Designing a minibinder for the arabinose operon regulatory protein

The target is the arabinose operon regulatory protein.

Target sequence: MPNQDKNIKRSKEILTSYFAFLDQHIDDVVQGRVPEFMELNQIARELAVSHQHLSDTIQQETGHHPCHFYDEKIIDQAKKLLKETEVPIAQVAMQLTYDPSNFSKFFKKWTGQTPGNFRKSISDQ

Starting minibinder: MKSAREVFREGLEALNLTKDEAKAYPTVSSLQYEIYQEYGSQINVSEEEAYKIFKEVYDEYFAN

Backbone model:
Amino acid sequence: MPNQDKNIKRSKEILTSYFAFLDQHIDDVVQGRVPEFMELNQIARELAVSHQHLSDTIQQETGHHPCHFYDEKIIDQAKKLLKETEVPIAQVAMQLTYDPSNFSKFFKKWTGQTPGNFRKSISDQ
Amino acid sequence: MKSAREVFREGLEALNLTKDEAKAYPTVSSLQYEIYQEYGSQINVSEEEAYKIFKEVYDEYFAN
Repeated sequence: MPNQDKNIKRSKEILTSYFAFLDQHIDDVVQGRVPEFMELNQIARELAVSHQHLSDTIQQETGHHPCHFYDEKIIDQAKKLLKETEVPIAQVAMQLTYDPSNFSKFFKKWTGQTPGNFRKSISDQ
Repeated sequence: MKSAREVFREGLEALNLTKDEAKAYPTVSSLQYEIYQEYGSQINVSEEEAYKIFKEVYDEYFAN
């Protein structure tokens, strides 16, 4: 028997829990409390839902795959560190578990510019 | 129809990433997602099974 009202309420709980988990988890990585970013199946386990259910729920609620938000939030954290601190770019990379060259590729891929140019562009504005 | 394994391997080949370039993705799931955006209609297994298959392909493709 379909249970649409219960599913909608549960779906919004899963969405909220997922975003809250991502925010906490990314901070845990940046602060060195955990050594690496979890994979989606590990995150689903932490939220006590199946990987399939997590993906279906986020897609249904937002139109996007869970990784859309995960990668976006990691990039947002990188931008925050570059904008709000004077920590060397190599240090920002290491806090996000990257070698510096890989971080530059990651950052440029998602933002269109290098971490150095991003930081400079914020200073010049 | 191509298997999920074949789709994922072909997706990695199309991206033409070195091992170091693959590390620009924050997780294995993130790289899988990029392939899924282009080829996801060809992948007809559960998300859980798809991840298991992709992780195997990823490990084989980027073996040292």

Every structure and binding effect described here is computed rather than measured.

The first variant makes the substitution Y51->F in the binder's fourth helix, and the modeled complex is stabilized. Phenylalanine lies against the target's E39, N41 and H51 just as tyrosine does, suggesting that the ring is useful and the hydroxyl dispensable. Nearby, binder E48 gains hydrogen bonds to the backbone of target H51 and Q52, which may contribute. This variant becomes the working design.

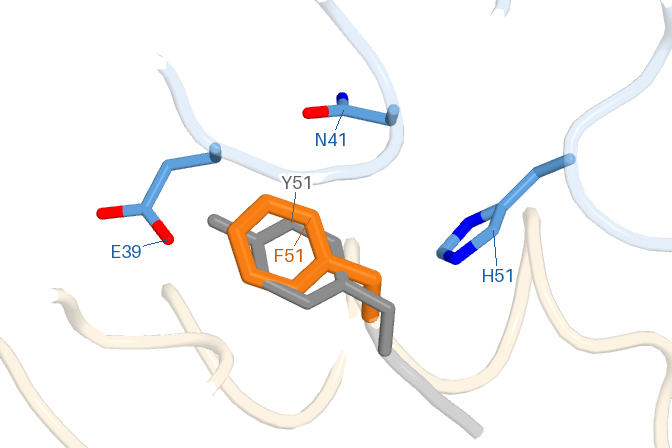
Y51->F beside target E39, N41 and H51, with the old side chain in gray, the new one in orange and target residues in blue. Each close-up shows one of several predicted models, with close polar atoms joined by dashes; some don't hold up in repeat predictions, and the text doesn't count them.

Combining Y25->W, in the loop before helix 3, with S30->V, within that helix, is likely to be very detrimental to binding. In the working design, Y25 rests against target K109 and S30 hydrogen-bonds to target D71. Valine cannot make that side-chain bond, and tryptophan needs more room. Either could matter, but the variant cannot be placed reliably on the target, so the cause stays open. Neither substitution is kept.

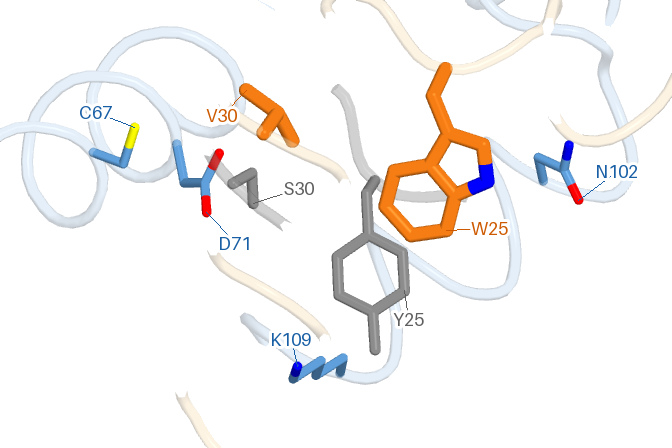
Y25->W and S30->V with target C67, D71, N102 and K109.

The T27->L variant's affinity is estimated to be far lower than the working design's. Leucine keeps this loop position's contacts with target E39 and Y70 and also reaches target F37. Elsewhere, however, binder S29 and E48 lose their hydrogen bonds to the backbone of target L40 and H51, respectively. The larger side chain may nudge the binder out of alignment, so threonine stays.

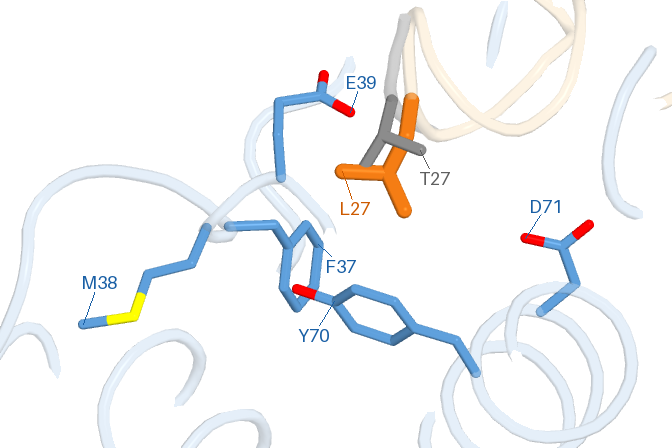
T27->L with target F37, M38, E39, Y70 and D71.

With E48->Y and F51->I in helix 4, predicted binding weakens sharply. The pair removes both the glutamate that bonds to the backbone of target H51 and Q52 and the flat ring lying against target E39, N41 and H51. No dependable binding arrangement emerges to show which loss matters more, and both substitutions are dropped.

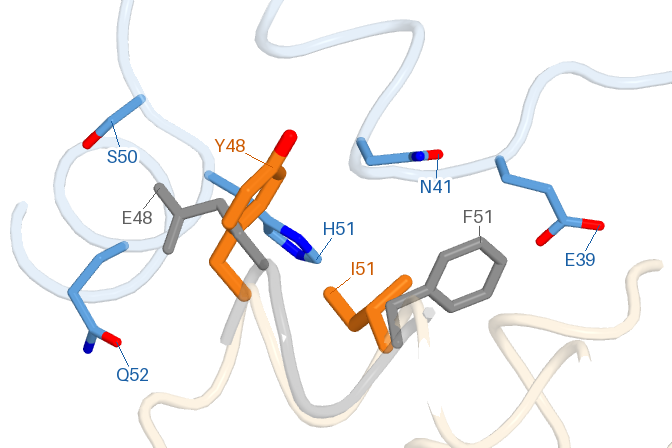
E48->Y and F51->I, laid onto the earlier design's pose, with target E39, N41, S50, H51 and Q52.

As for D20->S in helix 2, computed binding is essentially unaffected. Aspartate only grazes target N102, whereas serine hydrogen-bonds to it. A new hydrogen bond often just replaces one made with water, which may be why this one brings no clear gain. The working design keeps D20.

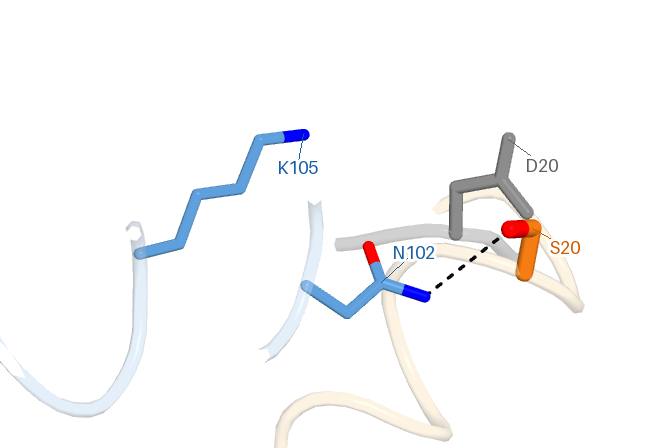
D20->S with target N102 and K105.

When E48->R is modeled, the complex is strongly destabilized. Glutamate sits against target H51 and Q52 and bonds to their backbone, while arginine merely brushes H51. A carboxylate can accept hydrogen bonds from backbone NH groups, and arginine's side chain is a donor, so it probably cannot fill the same role. E48 stays.

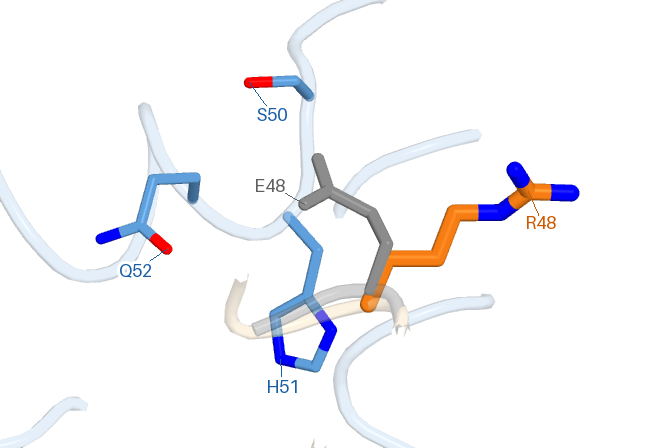
E48->R with target S50, H51 and Q52.

A24->P, at the end of helix 2, is likely detrimental to binding relative to the working design. Alanine touches target K105 and makes a backbone hydrogen bond to target Y98. Proline loses both, leaving only glancing contact with target Y98 and N102. Binder K23 picks up target T97, but binder E47 and E48 each lose an interaction with target Q52. Proline's rigid ring plausibly distorts the helix end and shifts the binder, and it is not kept.

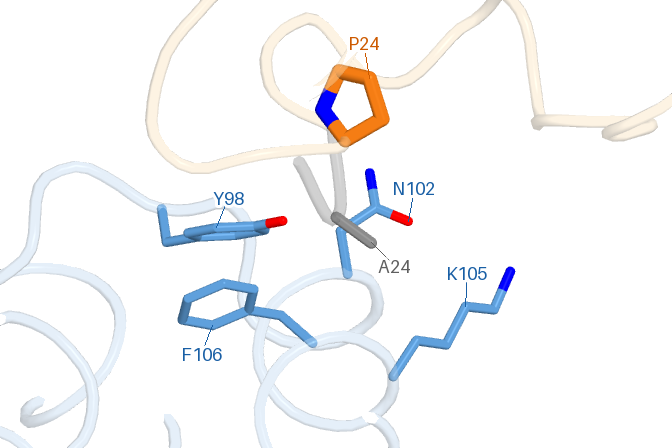
A24->P with target Y98, N102, K105 and F106.

The variant combining N16->P, T27->R and F51->R has an estimated affinity far below the working design's. Binder N16, in a loop, has no lasting contact with the target, but T27 and F51 both lie against target E39. Arginines might look like good partners for that acid, yet no convincing complex results. Crowding, loss of the ring or a strained loop could each be responsible, and all three substitutions are discarded.

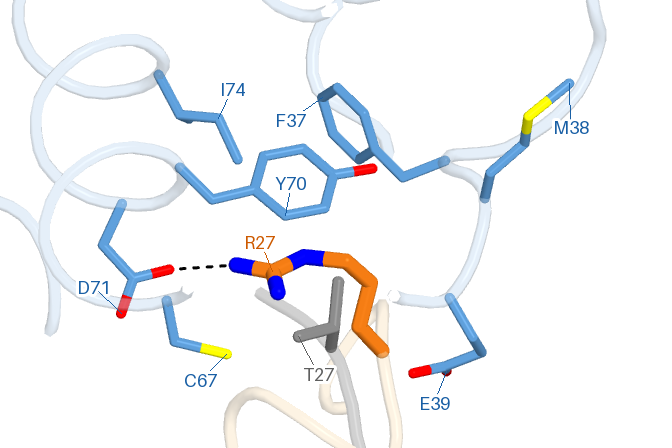
T27->R with target F37, M38, E39, C67, Y70, D71 and I74.

With S29->D, near the start of helix 3, predicted binding weakens. Serine hydrogen-bonds to target E39 through both its backbone and its side chain, and also bonds to the backbone of target L40. Aspartate keeps the bonds involving backbone but replaces the side-chain bond to E39 with a close approach of two negative charges. That repulsion is the likeliest cost, although contacts also shift at binder D20, E47 and E48. Serine remains.

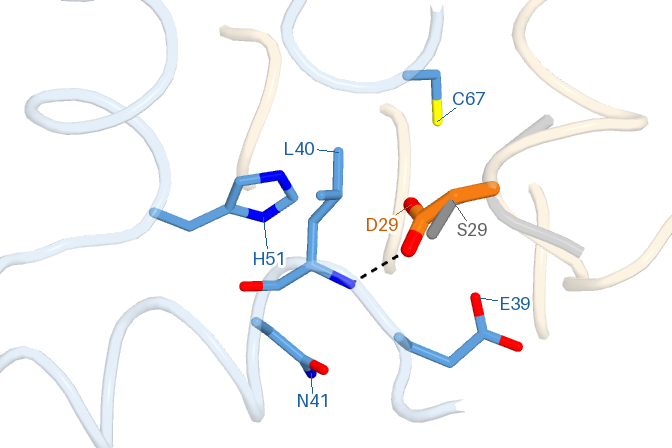
S29->D with target E39, L40, N41, H51 and C67.

In the case of E47->F, in helix 4, computed binding suffers badly. Glutamate fits against target H51, Q52 and S55, bonding to S55 through its side chain and to Q52 through its backbone. Phenylalanine exchanges all of this for contact with target H65, and neighboring binder E48 loses its bonds to the target backbone. A new backbone bond from binder D20 to target N102 apparently cannot offset the damage to this polar patch, so E47 is retained.

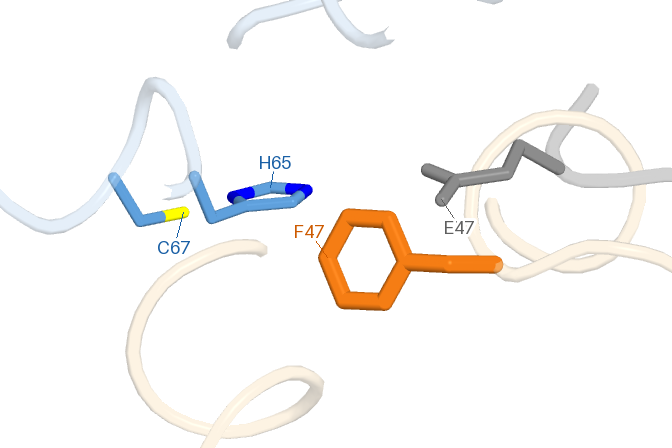
E47->F, with the old binder laid onto the new pose, beside target H65 and C67.

When A24->I is modeled, the complex is stabilized. Unlike proline, isoleucine preserves the backbone bond to target Y98, and it extends alanine's contact with target K105 to N102 and F106. Binder D20 also gains a backbone bond to target N102. The larger hydrophobic side chain seems to fill space that alanine leaves empty, and I24 joins the working design.

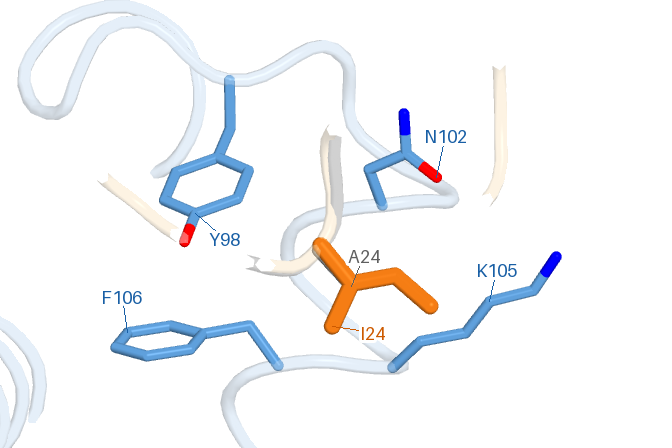
A24->I with target Y98, N102, K105 and F106.

The two loop substitutions Y25->F and S46->D are together likely to benefit binding. Phenylalanine still leans on target K109, so that contact does not need tyrosine's hydroxyl. Aspartate settles against target Q52, which serine hardly reaches. The closer fit may help, but neither substitution is tested alone, so the credit belongs to the pair. Both are carried forward.

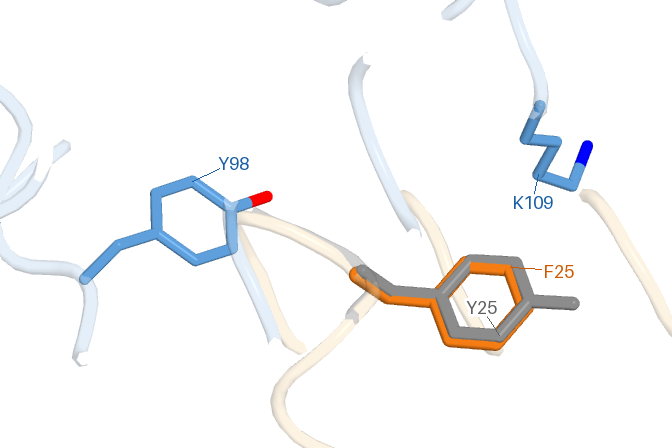
Y25->F with target Y98 and K109.

The variant with P26->T, S30->H and F51->W has a lower estimated affinity than the working design. The binder's loop proline nestles among target D71, I74, Y98 and F106. Threonine touches target F37 and I74 and hydrogen-bonds to D71 and Y98, but it gives up F106, and binder I24 loses its backbone bond to Y98.

Meanwhile, histidine keeps position 30's bond to target D71 and adds contact with C67 and Y70, tryptophan extends to target H51, and binder T27 gains interactions with target F37 and E39. These additions may fail to repay the disturbance around the proline, though the three effects cannot be separated. None of the substitutions is kept.

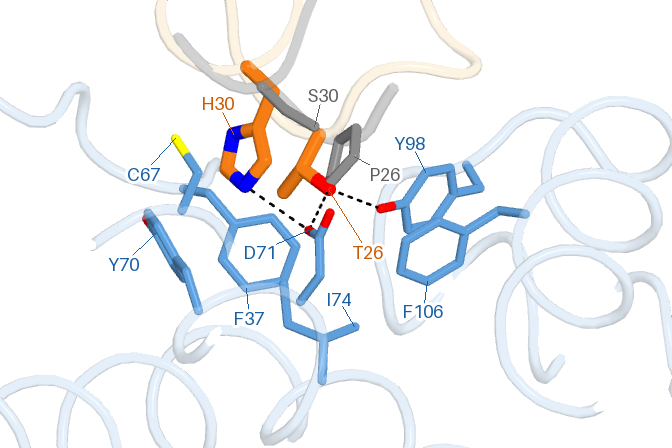
P26->T and S30->H with target F37, C67, Y70, D71, I74, Y98 and F106.

With V28->R, at the start of helix 3, predicted binding weakens. The backbone bond to target E39 survives and binder T27 gains contact with target F37, but valine's snug fit against E39 disappears. Arginine forms no salt bridge in return, suggesting that an opposite charge helps only when the geometry lets it pair. Valine stays.

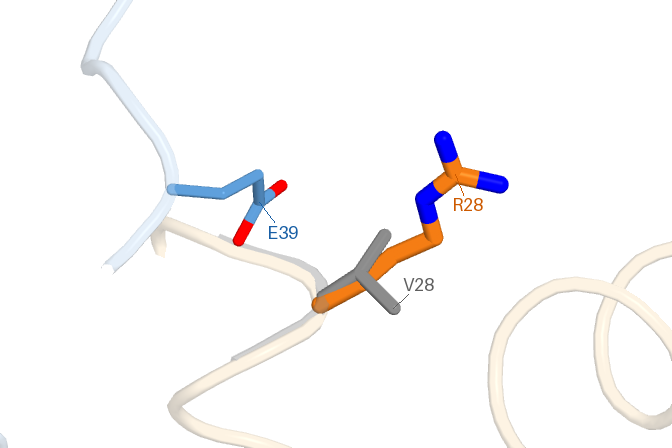
V28->R with target E39.

As for P26->W, computed binding suffers severely, and the binder's position on the target becomes uncertain. Tryptophan is probably too large for the space that proline occupies among target D71, I74, Y98 and F106, and the loop also loses proline's stiffness. The working design keeps P26.

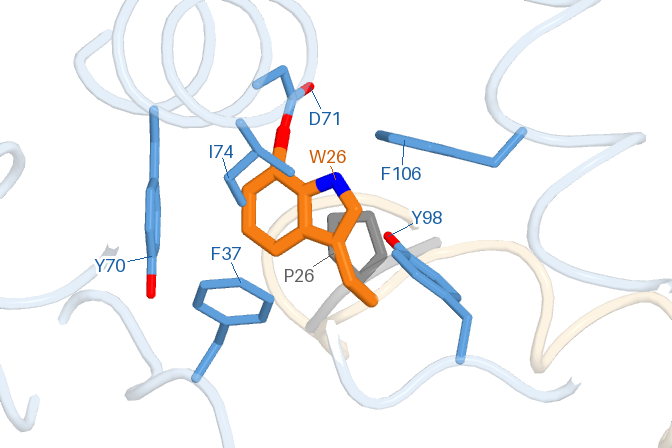
P26->W with target F37, Y70, D71, I74, Y98 and F106.

When Y36->E and Q37->K in helix 3 are modeled with D46->P in the following loop, the complex is stabilized. The substituted residues' contacts do not explain why. Binder positions 36 and 37 previously have no consistent partner; now E36 skims target H65 and K37 sits near the like charge of target K109. Proline touches target Q52 less than aspartate does. However, binder E48 regains its bonds to the backbone of target H51 and Q52, which have lapsed in the working design. Proline might steady the start of helix 4, but no variant isolates that effect. All three substitutions are adopted.

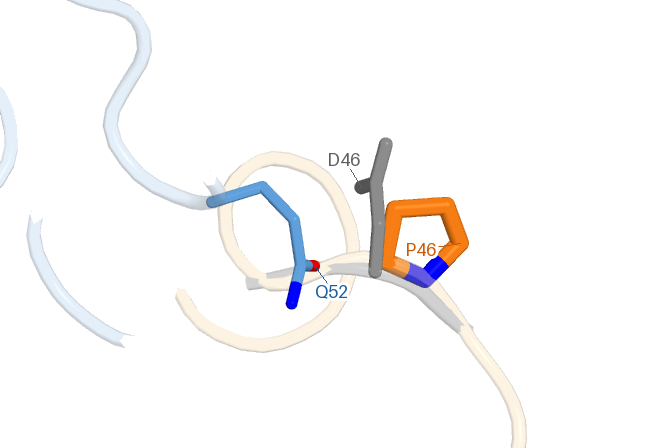
D46->P with target Q52.

I24->L together with L31->F is likely detrimental to binding. Leucine keeps the backbone bond to target Y98 and the contacts with K105 and F106, but misses N102, and binder F25 slips off target K109. Position 31, in helix 3, has no regular target contact either way. Isoleucine's shape may fit better, or the new phenylalanine may disturb the binder's own packing. Both substitutions are dropped.

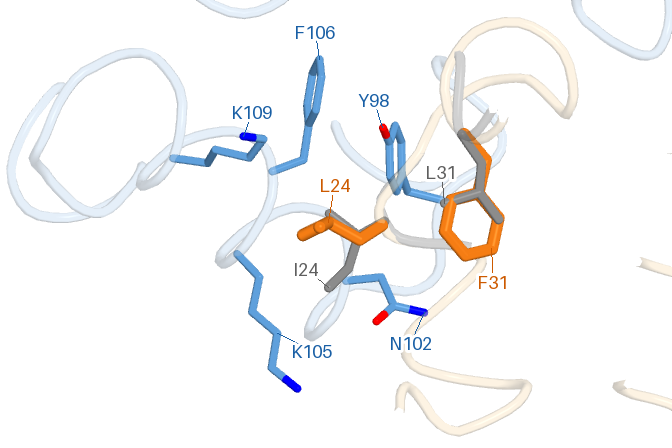
I24->L and L31->F with target Y98, N102, K105, F106 and K109.

The best design overall carries A24->I, Y25->F, Y36->E, Q37->K, S46->P (by way of aspartate) and Y51->F. It is predicted to bind far better than the starting design, and its interface is modeled with confidence.

Final sequence: MKSAREVFREGLEALNLTKDEAKIFPTVSSLQYEIEKEYGSQINVPEEEAFKIFKEVYDEYFAN

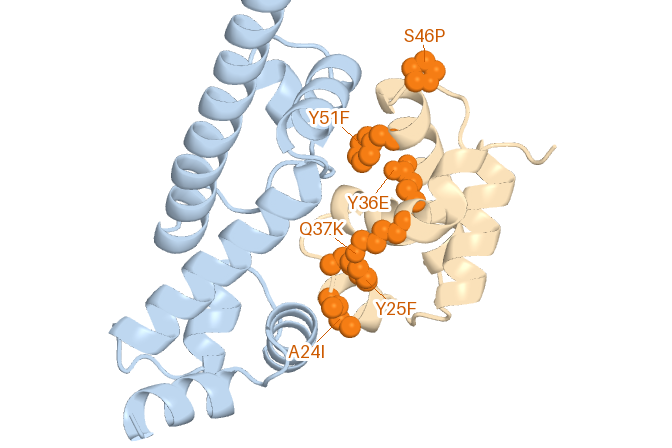
The final complex, with the target in pale blue, the binder in pale orange and side chains that differ from the start as orange spheres.

The predictions favor a binder that holds this target through two main stretches. The first spans binder positions 24 to 30. It calls for isoleucine at 24 against target N102, K105 and F106, a ring such as phenylalanine at 25 against target K109, and proline at 26 beside target I74, Y98 and F106. Small residues follow: T27, V28 and S29 fit around target E39, and S30 bonds to target D71. Farther along, binder Y33 touches target H65 and C67, and binder E34 forms a salt bridge with target K109, though neither is tested by substitution.

The second stretch is in helix 4, where the predictions favor glutamates at 47 and 48 against target H51 and Q52, and phenylalanine at binder position 51 against target E39 and N41. They disfavor proline at 24, bulky replacements at 26 to 28, a negative charge at 29, and aromatic or positive replacements for the two glutamates. Added contact looks most useful when it preserves the hydrogen bonds involving either partner's backbone.